# Varying a minibinder against N-carbamoyl-L-amino acid amidohydrolase

The starting design was an 83-residue helical minibinder, modelled against N-carbamoyl-L-amino acid amidohydrolase from Gammaproteobacteria.

Target sequence: MSKSPYLKNHNRLGNVISAIQVMGKYGFYKLDYAGWAMRITGDENNADYWKTIFEEHPEFFRVDGEGKKVSLAWRRSYRKRYNVDEQRDLSFQEFNALNDEEKKRISRTPLSGEEITVLIQTAIELHSRAIEQNKEYRWLSNPLLSILGGVLAAFIGWLAKG

Starting binder: SKDKLAWIFLLEFGNMPRKDQDKFIEYVKNNPEYRKIYDYFFNDDDDDGNFTQEEFLEILQKGVKVVKAFAAEQAYKRYILGQ

The binder's first helix lay along the target's Val118, Thr122 and Leu126, also reaching Pro58, Glu59 and Trp74. An aspartate-rich loop after its third helix faced the target's Lys30, Lys80 and Arg108, while its fourth helix rested against Trp74 and Ser77.

All structures were computed, and every effect came from comparing predicted interfaces, with nothing measured. Each step made one or more replacements in the best binder so far, called the incumbent.

## The first helix and its surroundings

The first step was Trp7→Gln, at a tryptophan that had leaned on the target's Thr122. In this binder, the replacement greatly boosted predicted binding, and the variant became the incumbent. Gln7 hydrogen-bonded to Thr122 and packed against the target's Val118, although binder Asp48 lost its salt bridge to target Arg108. A slimmer side chain able to pair with the threonine hydroxyl probably suited this spot better than a bulky ring.

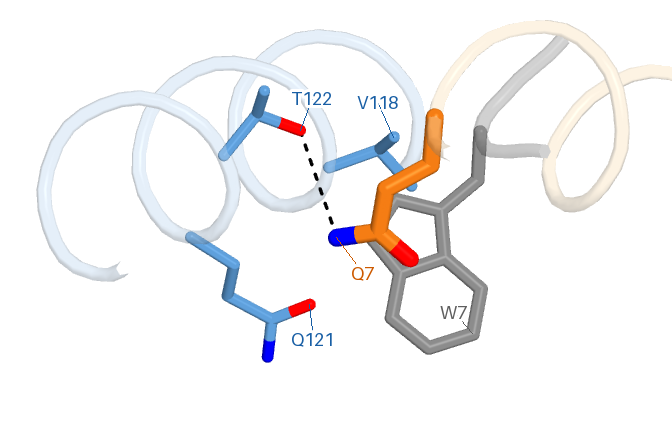
Trp7→Gln, with the old side chain in gray, the new one in orange, and the target's Val118, Gln121 and Thr122 in blue. Here and below, any dashes link polar atoms that lie close in one sampled model; the text follows the consensus of the predictions, so the two can differ.

Next, Phe13→Ile exchanged a ring that had covered Pro58 and Glu59 in a target loop. Judged against the incumbent, it conferred diminished binding in the model and was dropped. Ile13 reached only Glu59, and binder Gln21 met Pro58 instead. Aromatic rings stack well on proline, and the shorter, branched isoleucine apparently could not supply that fit.

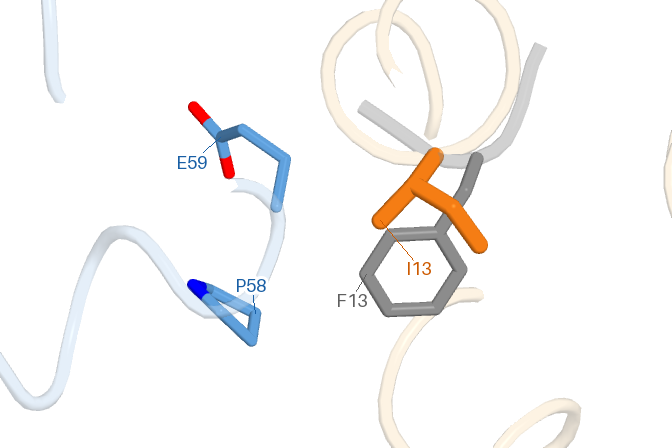
Phe13→Ile beside the target's Pro58 and Glu59.

Gln7→Ser/Phe56→Gln altered both the glutamine on the target's Val118 and Thr122 and a fourth-helix ring on its Ser77. In terms of predicted binding, the pair left the binder about on par with the incumbent, which stayed. The pose shifted: Ser7 kept the hydrogen bond but lost Val118, Gln56 only grazed Ser77, and binder Leu10 met target Trp74. Gains and losses may have balanced.

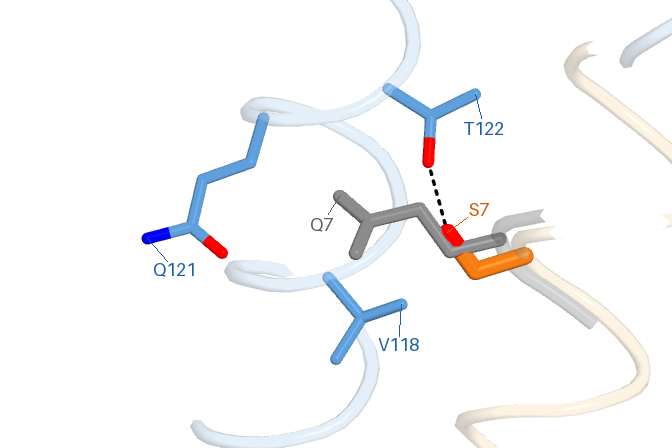
Gln7→Ser near the target's Val118, Gln121 and Thr122.

Asp3→Leu replaced an acid near the start of the first helix that had touched the target's Val118. The computed verdict was beneficial, and the replacement was kept. Leu3 retained Val118 and added the target's Trp74, Glu114 and Glu115. Leucine plausibly helped by covering more surface while removing a negative charge from beside two glutamates.

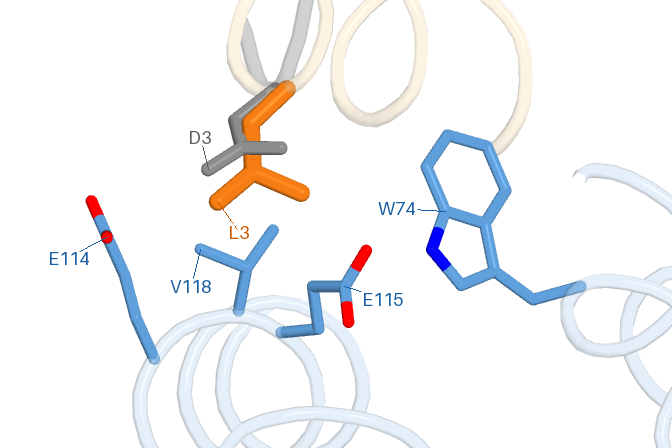
Asp3→Leu among the target's Trp74, Glu114, Glu115 and Val118.

## The acidic loop and the helical contacts

Gly14→Asn/Asp46→Pro changed two regions together. Gly14, in the first helix, had brushed the target's Glu59 and Leu126, while loop residue Asp46 had hydrogen-bonded to its Tyr29 and formed salt bridges with Lys30 and Lys80. The predicted effect was much weaker binding, and the pair was discarded. The variant could not be placed reliably on the target, so its contacts were unknown. Proline removed a charge and restricted the backbone, and asparagine may have crowded a tight spot, but either or both could have been responsible.

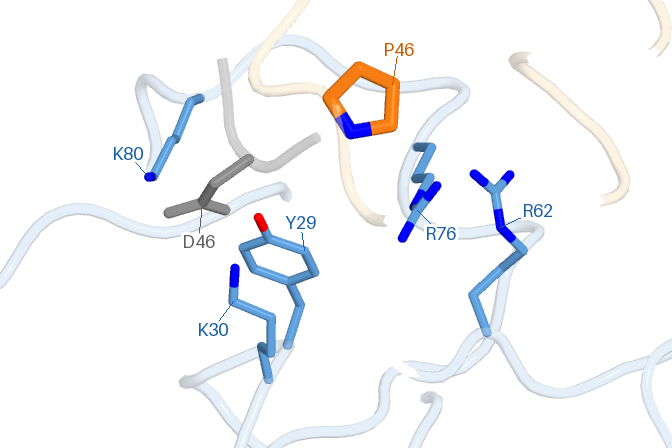
Asp46→Pro with the target's Tyr29, Lys30, Arg62, Arg76 and Lys80.

Phe56→Val shrank the fourth-helix residue, which in this incumbent lay against the target's Trp74. Put simply, the binder was expected to stick about as before, and the incumbent stood. Val56 found no consistent partner, and the binder's loop lost links to the target's Arg76 and Lys80. The large ring seemed dispensable.

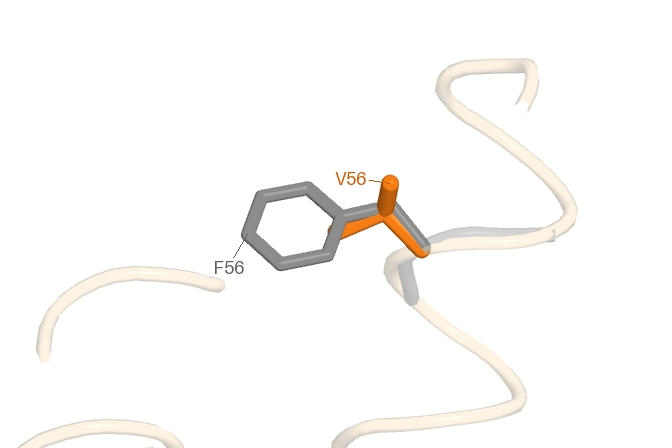
Phe56→Val, with the old binder laid onto the new pose and no target residue near enough to draw.

Phe13→Leu put a different aliphatic side chain in place of the ring on the target's Pro58 and Glu59. In this binder, it reduced modelled binding and was set aside. Like isoleucine, leucine held only Glu59, and binder Arg18 also slipped off Pro58. The matching results suggested that position 13 needed the ring's shape and reach, beyond simple hydrophobicity.

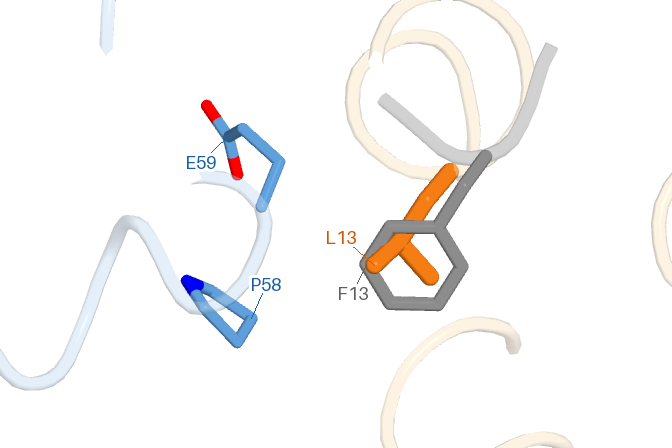
Phe13→Leu next to the target's Pro58 and Glu59.

Asp44→Glu lengthened a loop acid that had rested on the target's Arg62 and Asp64. Judged against the incumbent, it conferred no clear change in predicted binding and was not adopted. Glu44 lay along the target's Val63, Asp64 and Gly65, forming a hydrogen bond between its backbone and that of Gly65. A backbone bond to target Arg62 passed from binder Phe42 to Asn43, so the loop seemed to trade contacts of similar worth.

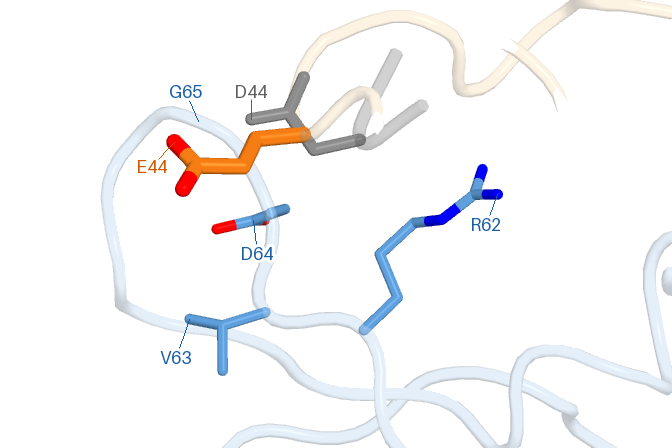
Asp44→Glu alongside the target's Arg62, Val63, Asp64 and Gly65.

Phe13→Leu/Asn15→Met again removed the ring from the target's Pro58 and Glu59, along with an amide hydrogen-bonded to its Gln133. In terms of expected binding, this made the binder far inferior to the incumbent, and it was rejected. Leu13 again missed Pro58. Met15 gave up the hydrogen bond and settled on target Arg129, which binder Leu11 no longer touched. Since Phe13→Leu alone had cost less, methionine probably added to the harm.

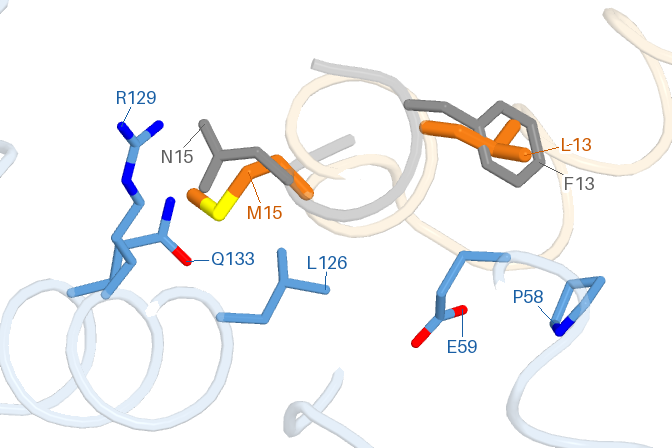
Phe13→Leu/Asn15→Met with the target's Pro58, Glu59, Leu126, Arg129 and Gln133.

## Around the target's Trp74 and Arg79

Tyr40→Leu/Gly49→Val replaced a third-helix tyrosine lying on the target's Trp74 and Ser77 and a loop glycine that skimmed its Arg79. The predicted verdict was beneficial, and both replacements were carried forward. Leu40 had no persistent target contact, and Val49 only brushed Arg76 and Arg79. Binder Asp48 gained packing on Arg79, while Leu3 left Trp74. These contacts did not readily explain the gain, and neither replacement could be credited alone.

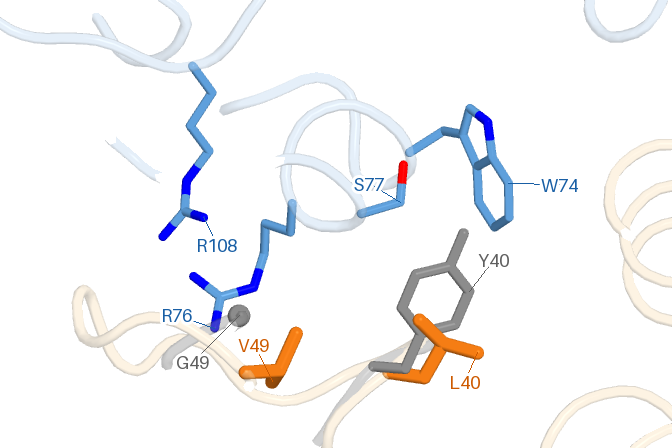
Tyr40→Leu/Gly49→Val near the target's Trp74, Arg76, Ser77 and Arg108.

Leu10→Tyr enlarged a first-helix residue in light contact with the target's Glu59, Leu119, Thr122 and Leu126. The expected effect was that binding got weaker, so leucine stayed. Tyr10 pressed against the target's Glu59, Trp74 and Leu119, yet the added contact did not pay. Its ring may have crowded the site, or its hydroxyl may have been buried without a partner.

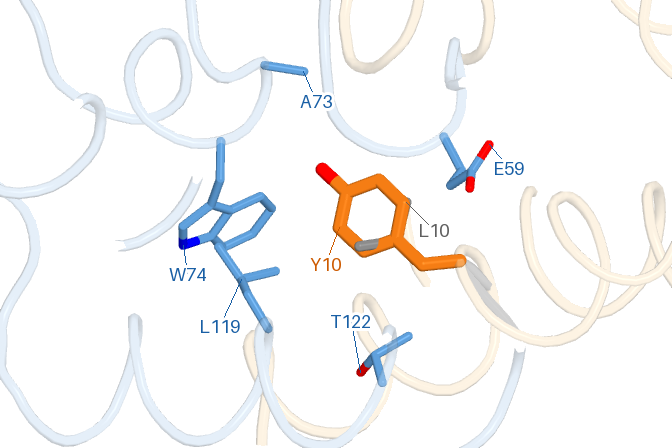
Leu10→Tyr amid the target's Glu59, Ala73, Trp74, Leu119 and Thr122.

Phe51→Glu put an acid at a loop position that had only just reached the target's Arg79. Put simply, the binder was predicted to hold about as tightly as before, and the incumbent remained. Glu51 made no lasting contact with the target. A nearby arginine was evidently not enough to produce a salt bridge.

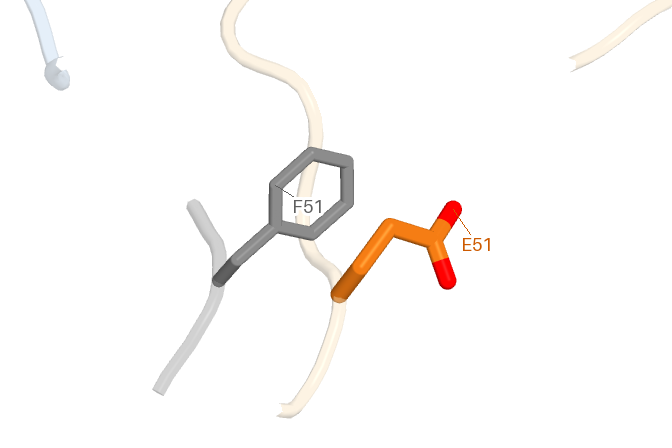
Phe51→Glu, with no target residue close enough to be shown.

## The ends of the first helix, the loop and the fourth helix

Asn15→Gln extended the amide that had hydrogen-bonded to the target's Gln133. In this binder, it did not appreciably alter computed binding and was not retained. Gln15 bonded to target Arg129 instead. Taken with the methionine result, this suggested that a polar link mattered here more than the choice of partner.

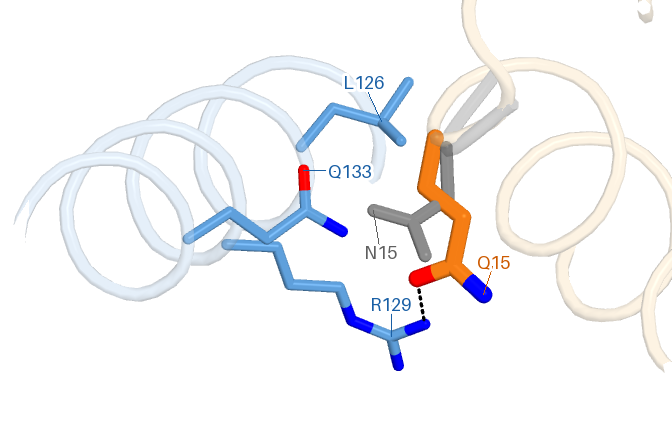
Asn15→Gln beside the target's Leu126, Arg129 and Gln133.

Ala6→Leu/Asp48→Gly enlarged a first-helix residue on the target's Trp74 and removed a loop acid. That acid had packed against the target's Arg79, hydrogen-bonded to the backbone of Lys80 and paired with Arg108. Judged against the incumbent, the pair conferred essentially no change in modelled binding and was not kept. Leu6 stayed on Trp74, Gly48 merely grazed the target's Arg76 and Arg108, and binder Gln7 lost its bond to Thr122. A gain at one site may have masked a loss at the other, or both may have mattered little.

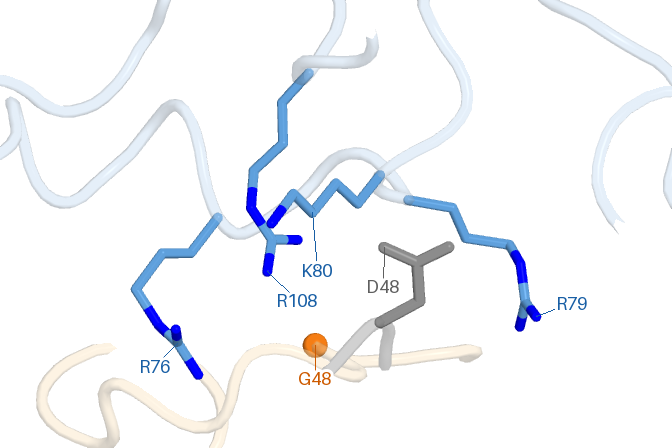
Asp48→Gly with the target's Arg76, Arg79, Lys80 and Arg108.

Ala6→Leu/Phe56→Val combined the same enlargement on the target's Trp74 with trimming of the ring that now touched its Ser77. In terms of predicted binding, this made the binder superior to the incumbent, which it replaced. Leu6 and Val56 both packed against Trp74, and Val56 also met Ser77. Binder Leu10 and Leu40 gained the target's Phe60 and Arg76, respectively, although some hydrogen bonds disappeared, including that from Gln7 to Thr122. The two new side chains may have fitted jointly around the tryptophan, but neither was tested alone in this incumbent.

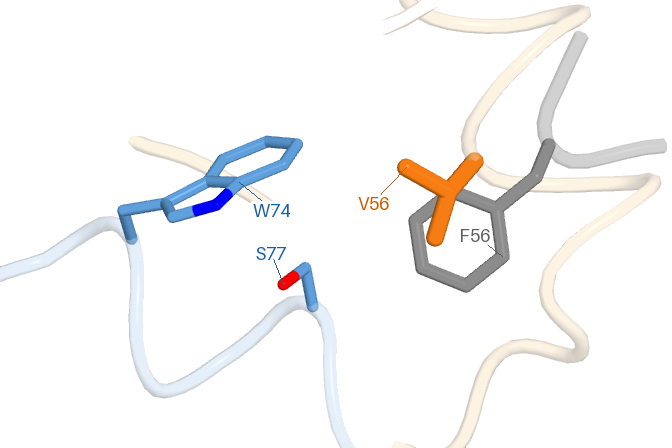
Phe56→Val beside the target's Trp74 and Ser77.

## The whole interface

The best design carried Asp3→Leu/Ala6→Leu/Trp7→Gln/Tyr40→Leu/Gly49→Val/Phe56→Val. It ranked far above the start in predicted binding, and its interface was modelled with confidence.

Final binder: SKLKLLQIFLLEFGNMPRKDQDKFIEYVKNNPEYRKIYDLFFNDDDDDVNFTQEEVLEILQKGVKVVKAFAAEQAYKRYILGQ

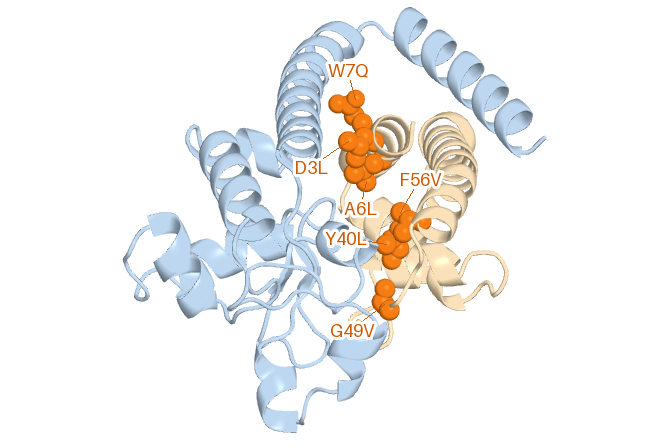
The final complex, with the target in pale blue, the binder in pale orange and side chains that differ from the start as orange spheres.

Along the binder's first helix, the predictions favored leucine over an acid at position 3 and a modest polar residue over tryptophan at 7, even though the Gln7 hydrogen bond did not persist. They also favored an aromatic ring at 13 for the target's Pro58 and a hydrogen-bonding amide at 15. Binder Leu11, never varied, supplied packing along the target's helix.

Around the target's Trp74, the preferred design gathered hydrophobic side chains from binder Leu6, Phe41, Val56 and Leu60. Facing the target's Lys30, Lys80 and Arg108, it kept an acidic loop, with Asp46 and Asp47 forming salt bridges. Binder positions 44 and 51 tolerated glutamate without benefit.

The predictions argued against tyrosine at 10 and aliphatic replacements at 13. On the less direct evidence of paired replacements, they also discouraged methionine at 15 and the combination of asparagine at 14 with proline at 46.